Side-chain swaps in a minibinder designed against UDP-N-acetylglucosamine kinase

The target was UDP-N-acetylglucosamine kinase from an unclassified member of the Bacteroidota.

Target sequence, possibly a single domain of the protein: MKILLFGSIAAGKTTIAQELSRQHPAFEIISIDDFRKKHGDYTLDGEKTAIENFVGAIKNNSNQIIEASGLGIPGSEIYEKIAGFGEDTVLLIILYVQINEIKKRIKDKVWDTPFPGKQENLDRIIQTINFGIQFGNIPMTWSELPNVTILQIENKDIETKKFILKTINNYIKLKPLKILGKKNQHKI

Starting minibinder: MSEEELREKLKKIAENTGIPVVESLEELKKFVEEKMEEYKKSGDELLFEFSYDAFEEFLKKFFK

Folding the sequences together gives this model.
């Protein structure tokens, strides 16, 4: 099973991923930010290396929580890889937060990642991601896959975060038993 | 769509994205084109490479 946590910078993706992994130890967190810290060097070549290693960690028939914005080259490469699996079920959560709330959430955070690199680019990348979520094709593109359930939601407060966690937990618990050996012999 | 419905949508877009409140979709297009040019001229390859797809998809979708 794949749980995709896409969305805005500071939308709560990491917090939700960590809580889900704690509650469901069978799920591995695959976060692009970890690969950027390991392979990134503030250049385009370092970013490409980070993306290659990140996508390389995505595995068919593995329980994985995948954390990214869902946009750009990384978003396209996640889609292409997961589309090629054909058997894994996917829950896609697209987390959205308004720009002014993002700025409040990051106000006291130390910014230390190879992407978006410079502090002056942080505001530009925040705007670009929110623009891409508002006008982009993430729900339309991912809805073409037969095994995808999509929830797009503004993560505005603690009650919304609790709802998101409850929804994901119910999805994991209520998932039909899917045995690899069956391979959908009755067609899905 | 009424003029009021369009204005409310454009206001909500501004709240969601940090784009200035614009009066029309043509003004929104102009803002996007200006941002693409600004980011290209910045000389930051990471910024431009990441943002190009988001802005280009919008322009293709709404302004073929």
């Amino acid at each position: 099973m794949k749980i995709l946590l896409f969305g805005s910078i500071a939308a709560g993706k990491t917090t939700i991923a960590q809580e889900l992994s704690r509650q469901h130890p069978a799920f591995e967190i695959i976060s692009i930010d970890d690969f950027r810290k390991k392979h990134g060097d503030y250049t385009l070549d370092g970013e490409k290396t980070a993306i290659e290693n990140f996508v390389g960690a995505i595995k068919n028939n593995s329980n994985q929580i995948i954390e990214a914005s869902g946009l750009g080259i990384p978003g396209s490469e996640i889609y292409e890889k997961i589309a090629g699996f054909g058997e894994d079920t996917v829950l896609l959560i697209i987390l959205y937060v308004q720009i002014n709330e993002i700025k409040k959430r990051i106000k006291d955070k130390v910014w230390d990642t190879p992407f978006p690199g410079k502090q002056e680019n942080l505001d530009r990348i925040i705007q670009t991601i929110n623009f891409g979520i508002q006008f982009g094709n993430i729900p339309m593109t991912w809805s073409e896959l037969p095994n995808v359930t999509i929830l797009q939601i503004e993560n505005k407060d603690i009650e919304t975060k609790k709802f998101i966690l409850k929804t994901i937990n119910n999805y994991i618990k209520l998932k039909p038993l899917k045995i690899l050996g069956k391979k959908n012999q009755h067609k899905i | 769509m009424s003029e009021e419905e369009l204005r409310e949508k454009l206001k909500k877009i501004a709240e969601n994205t940090g784009i200035p409140v614009v009066e029309s979709l043509e003004e929104l297009k102009k803002f996007v084109e200006e941002k693409m040019e600004e980011y290209k001229k910045s000389g930051d390859e990471l910024l431009f490479e990441f943002s190009y797809d988001a802005f280009e998809e919008f322009l293709k979708k709404f302004f073929k």

Nothing here was measured in the laboratory: the structures and all changes in binding were computed.

The first step made the swaps T17->S + L47->F, and predicted affinity fell sharply. In the starting binder, T17 of helix 1 had rested on the target's F131, and L47 of helix 3 on the target's N121, R124 and I125. Serine removed a methyl group at one site while phenylalanine added bulk at the other. The variant could not be placed reliably on the target, so there were no new contacts to read and neither swap could be singled out. The starting design remained the baseline.

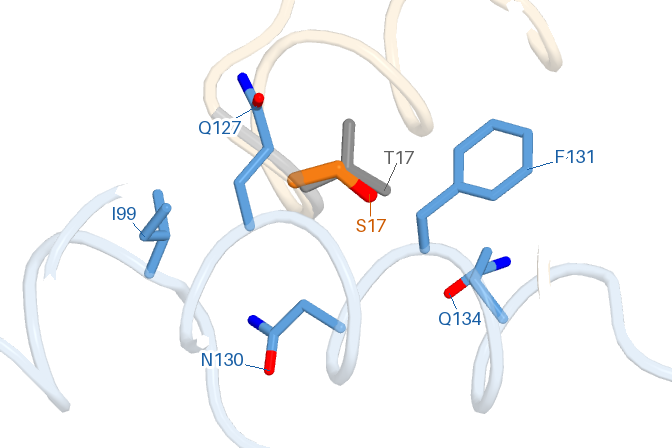
T17->S near the target's I99, Q127, N130, F131 and Q134, with the old side chain in gray, the new one in orange and target residues in blue. These views use one predicted model apiece and draw its polar contacts as dashes; the discussion ignores those that don't recur across predictions.

With E57->L, predicted affinity rose. The glutamate, in helix 3, had hydrogen-bonded to the target's N137, whereas leucine lay against both N137 and M140. The binder also gained hydrogen bonds from its A54 backbone to N137 and from its K61 to the backbone of the target's F135. A nonpolar side chain probably suited this spot because it could be buried without the cost of stripping water from a charge. L57 joined the baseline.

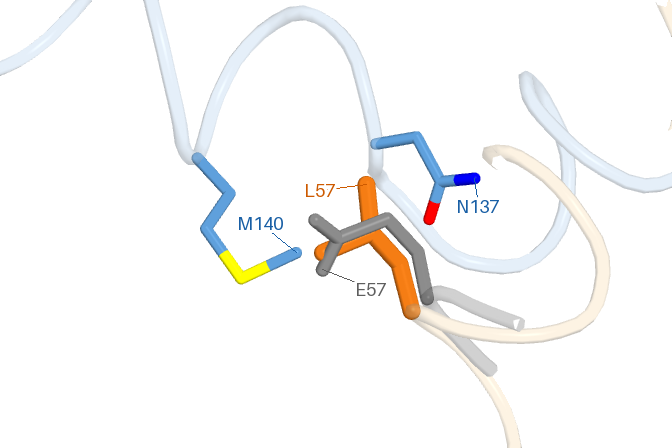
E57->L beside the target's N137 and M140.

Next came I19->Y, which raised predicted affinity. This residue, in the loop after helix 1, touched the target's Q127 and F131 both before and after the swap, though the broad ring may have covered them more fully. The binder's L28 now reached F131 and its F55 reached T128, while its T17 lost touch with Q134 and the A54 bond to N137 disappeared. The tyrosine was kept.

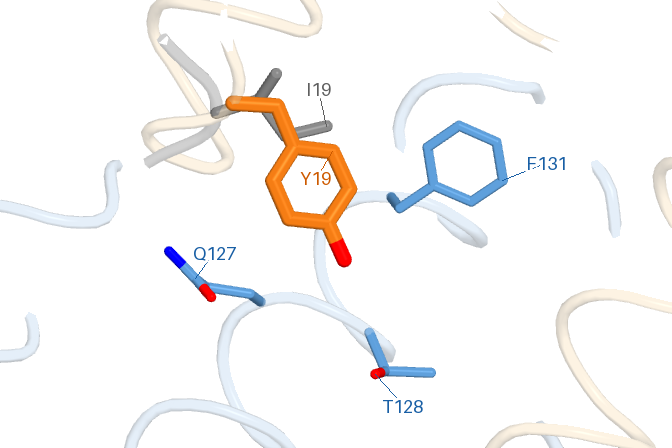
I19->Y with the target's Q127, T128 and F131.

S51->H brought a large fall in predicted affinity. The serine in helix 3 had only grazed the target's I125 and T128. Histidine pressed against R124, I125 and T128 and hydrogen-bonded to T128, which looked like a richer interface. However, the binder's L46 came away from the target's Y42 and T43, and its F50 from G72. The ring was probably too big for the gap and shifted the helix off its seat, so serine stayed.

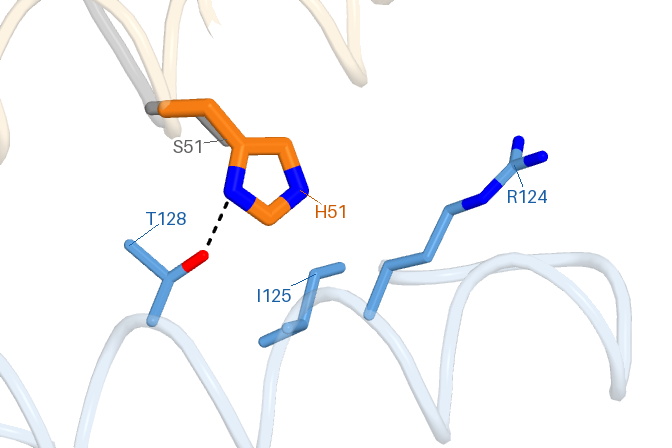
S51->H against the target's R124, I125 and T128.

Predicted affinity rose with L10->F. Neither side chain at this helix 1 position made lasting contact with the target, and the only gain was the return of the bond between the binder's A54 backbone and the target's N137. The contacts did little to explain the result, although the larger residue might have steadied the binder's own fold. F10 was carried forward.

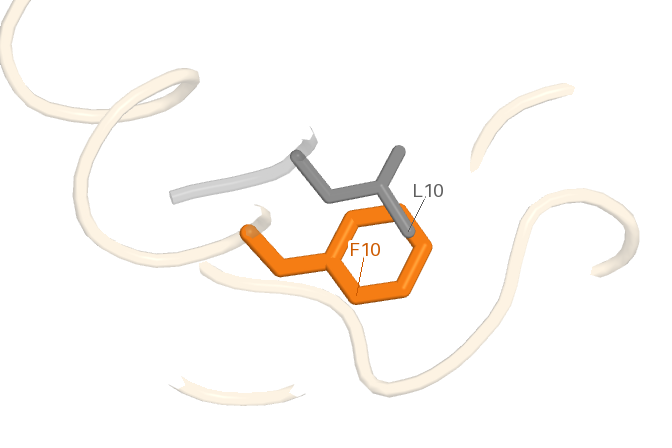
L10->F, with no target residue near enough to be drawn.

The swap E49->D lowered predicted affinity. From helix 3, the glutamate had leaned on the target's L44 and I73, but aspartate reached only L44. The binder's E38 also lost its salt bridge to the target's R124. Since the charge was unchanged, length was the likelier issue: aspartate offers less hydrocarbon to a nonpolar neighbor and holds its carboxylate closer to the backbone. The baseline kept E49.

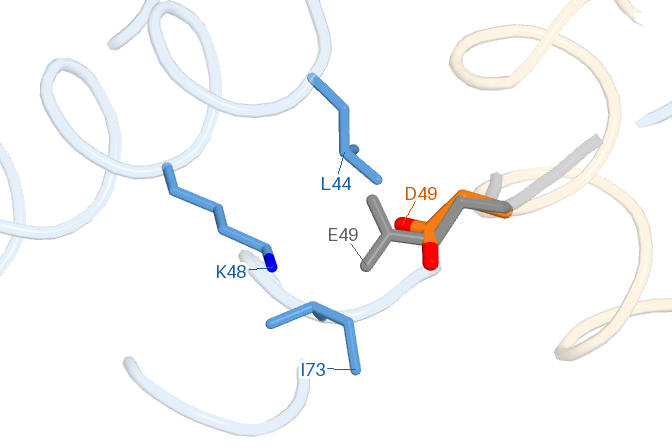
E49->D near the target's L44, K48 and I73.

The pair A54->V + K61->R gave a rise in predicted affinity. Both sat in helix 3. Valine preserved the backbone hydrogen bond to the target's N137 and added packing on T128. Lysine had bonded to the backbone of the target's F135 and touched M140; arginine stayed on M140 but bonded to the N137 backbone and to T141, as its forked, donor-rich tip allows. The binder's L57 meanwhile lost contact with M140. Either swap could have supplied the benefit, and both entered the baseline.

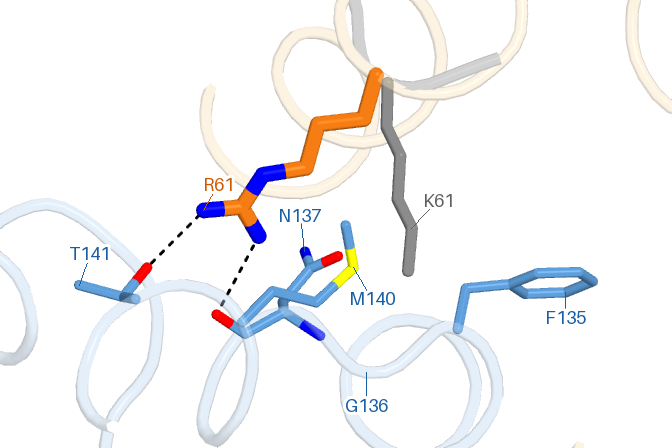
K61->R among the target's F135, G136, N137, M140 and T141.

After V32->L, predicted affinity fell. Valine and leucine both touched the target's F131 from helix 2, so the extra carbon found no new partner. Helix 1 picked up some contacts, but hydrogen bonds were lost between the binder's N16 and the target's Y96, and between the V54 backbone and the target's N137. The longer side chain may have nudged the helices gathered around F131. Valine was retained.

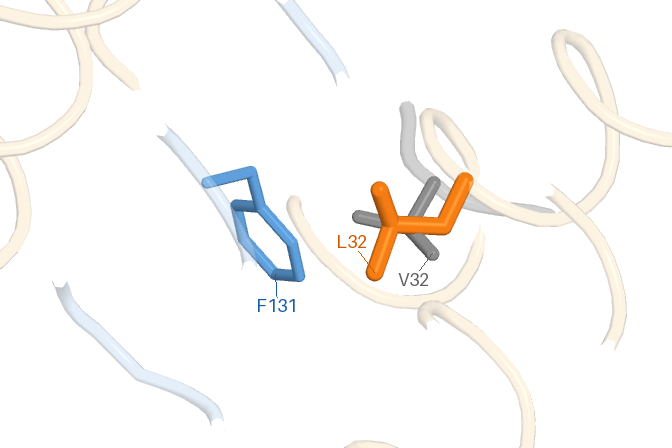
V32->L next to the target's F131.

I13->V + T17->A also lowered predicted affinity. Both swaps trimmed helix 1. Valine still met the target's Q134 and F135, as isoleucine had, while alanine kept threonine's contact with F131 but lost Q134. Between them, the binder's N16 gave up its hydrogen bonds to the target's Y96, N130 and Q134. That suggested a loosened helix, though this step could not separate the two swaps. Neither was adopted.

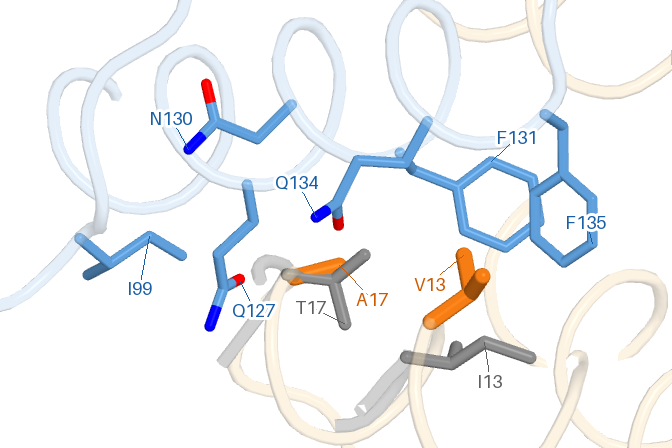
I13->V + T17->A with the target's I99, Q127, N130, F131, Q134 and F135.

Combining T17->A + F58->V sent predicted affinity steeply down. Where threonine had rested on the target's F131 and Q134, alanine made only glancing contacts. In helix 3, valine still touched the target's F131 and F135, but had far less surface to offer those rings than phenylalanine. The binder's N16 lost its bonds to Y96 and Q134, and its L28 slid from F135 to F131. Shrinking both residues probably left this aromatic patch poorly covered, and the baseline stood.

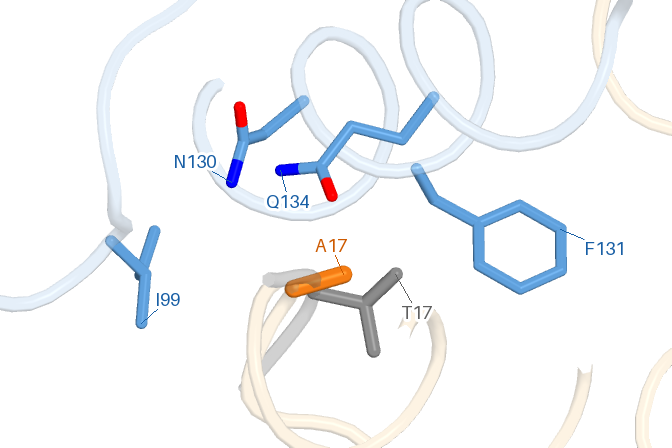
T17->A beside the target's I99, N130, F131 and Q134.

L46->I left predicted affinity about where it was. Near the start of helix 3, isoleucine met the same target residues as leucine: Y42, T43, L44, E47 and F115. A hydrogen bond from the binder's S51 to the target's T128 dropped out without evident cost. The site seemed to accept either branching pattern in a hydrophobic residue of this size, and leucine remained in the baseline.

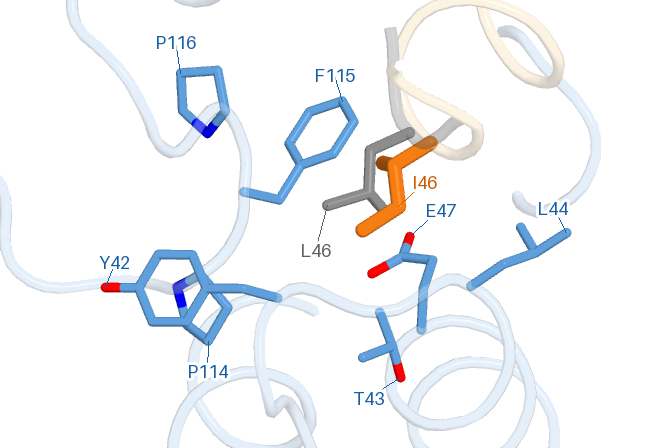
L46->I with the target's Y42, T43, L44, E47, P114, F115 and P116.

With V22->L, predicted affinity held roughly steady. This loop position had no persistent contact with the target in either form, so there was little for a longer side chain to gain directly. The bond between the binder's N16 and the target's Y96 vanished here too, which suggested that its loss alone mattered little. The swap was not taken up.

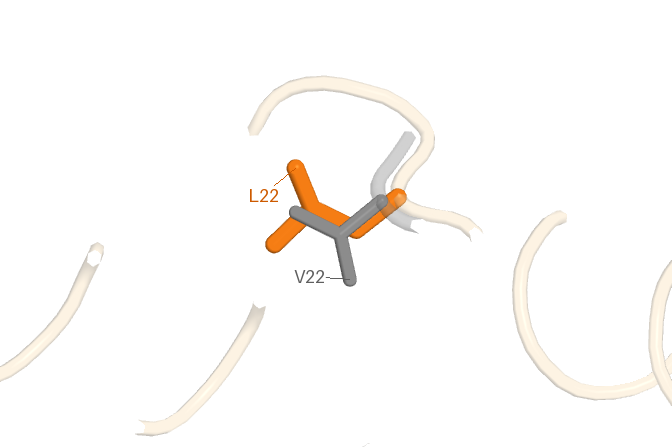
V22->L, with no target residue within drawing range.

L47->F, now made by itself, produced a fall in predicted affinity. Phenylalanine touched the target's N121, R124 and I125 just as leucine had, but its neighbors suffered: the binder's E45 left the target's L44, and its L46 left T43. The rigid ring probably displaced the start of helix 3. It may thus have contributed to the larger fall in the first step, although the baseline had changed since then. L47 stayed.

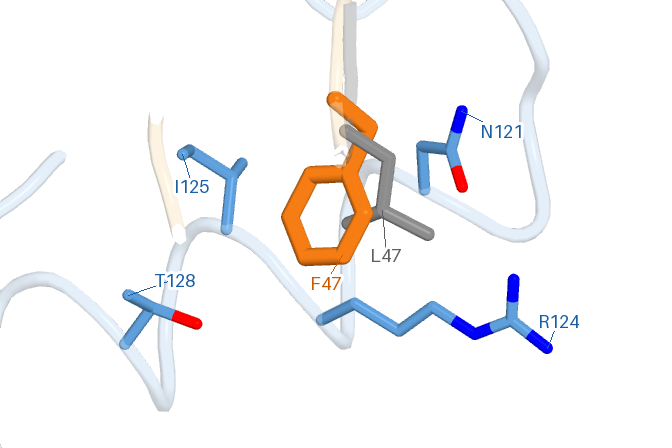
L47->F against the target's N121, R124, I125 and T128.

On its own, I13->V made little difference to predicted affinity. Valine retained the contacts with the target's Q134 and F135. The binder's K9 gained a hydrogen bond to the Q134 backbone and touched F135, perhaps offsetting the bonds that its R61 lost to N137 and T141. This pointed to T17->A, alone or in combination, as the trouble when those two swaps had been paired. The baseline kept isoleucine.

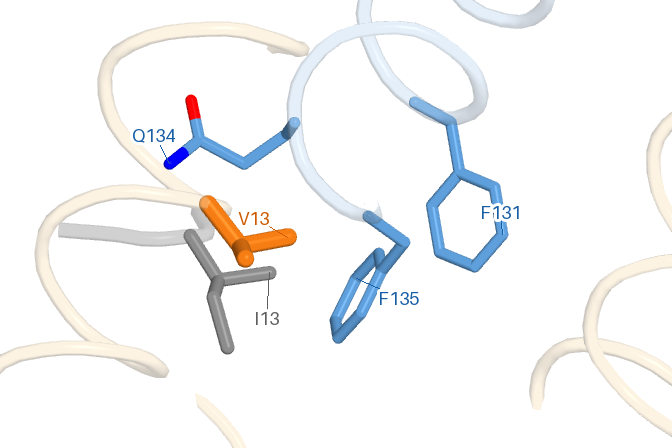
I13->V near the target's F131, Q134 and F135.

Predicted affinity was essentially unchanged by E45->K. At the start of helix 3, both side chains lay against the target's L44, and only the bond from the binder's N16 to the target's Y96 was lost. Tolerance of a reversed charge suggested that the contact came from the hydrocarbon stem common to both residues. Glutamate was left in place.

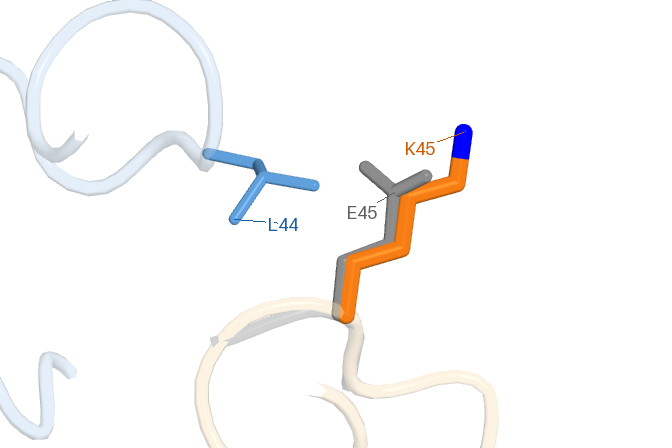
E45->K beside the target's L44.

N16->K + Y19->I had no clear effect on predicted affinity. In helix 1, lysine kept asparagine's packing on the target's Y96 and its backbone bond to N130, but lost the hydrogen bonds to Y96 and Q134. In the loop, isoleucine touched the target's Q127 but, unlike tyrosine, missed F131. The contacts did not explain why undoing an earlier gain cost so little; lysine may have compensated, or the tyrosine may have mattered less in this baseline. Neither swap was kept.

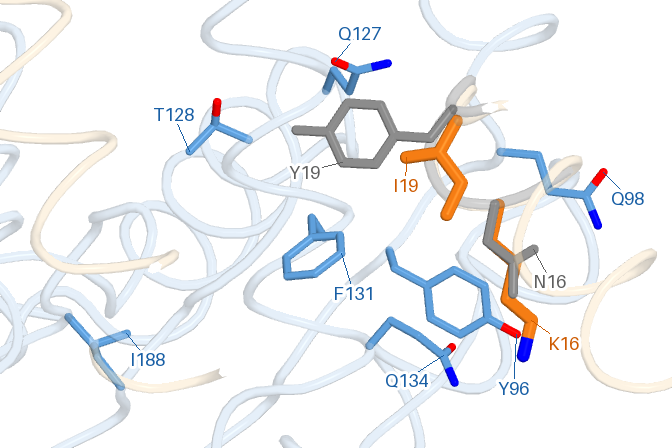
N16->K + Y19->I with target residues including Y96, Q98, Q127, F131 and Q134.

L28->F + E49->A led to a fall in predicted affinity. In helix 2, leucine had touched the target's F135, and phenylalanine reached F131 as well. In helix 3, alanine still met the target's L44, which by then was glutamate's only steady partner. Shortening residue 49 had been unfavorable before, but crowding by the new ring was also possible, and the contacts did not decide between them. Both swaps were discarded.

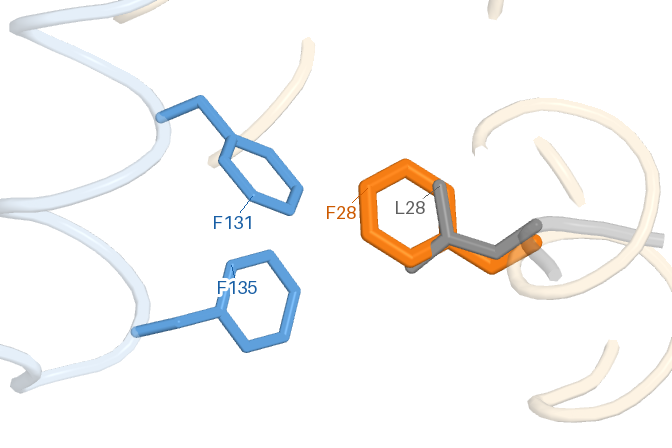
L28->F next to the target's F131 and F135.

The best design overall carried L10->F + I19->Y + A54->V + E57->L + K61->R. Its predicted affinity was far above that of the starting binder, and its interface was modelled with confidence.

Final minibinder: MSEEELREKFKKIAENTGYPVVESLEELKKFVEEKMEEYKKSGDELLFEFSYDVFELFLKRFFK

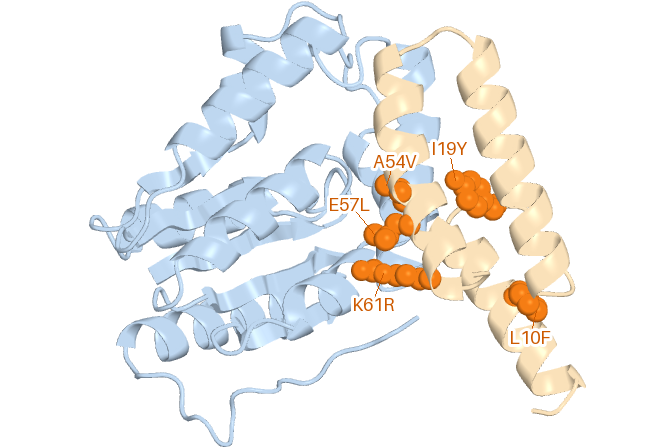
The whole final complex, with the target in pale blue, the binder in pale orange and the side chains that differ from the start as orange spheres.

Taken together, the predictions favored close hydrophobic cover of the target's F131 and F135, supplied by the binder's I13, T17, Y19, L28, V32, F55, F58 and F62. Size mattered here: position 13 tolerated valine, but position 32 preferred valine to leucine. Every variant that shrank T17 or F58 fared worse, though always in company with another swap. The binder's N16 added polar contacts beside this patch but appeared replaceable, and phenylalanine was favored at 10 without steady target contact.

Along helix 3, the predictions favored a leucine-sized residue at 46 against the target's Y42 to L44, leucine at 47, a long side chain at 49 and a small one at 51. The binder's F50, never varied, lay among the target's L71, F115, I125 and I129. Farther along, the preference was for leucine over glutamate at 57, and for valine at 54 together with arginine at 61, which between them engaged the target's T128, N137, M140 and T141. Charge at 45 seemed unimportant. The clearest thing to avoid was a ring at 47 or 51, facing the target's R124 and I125, where predicted affinity fell even when the new side chain made more contacts.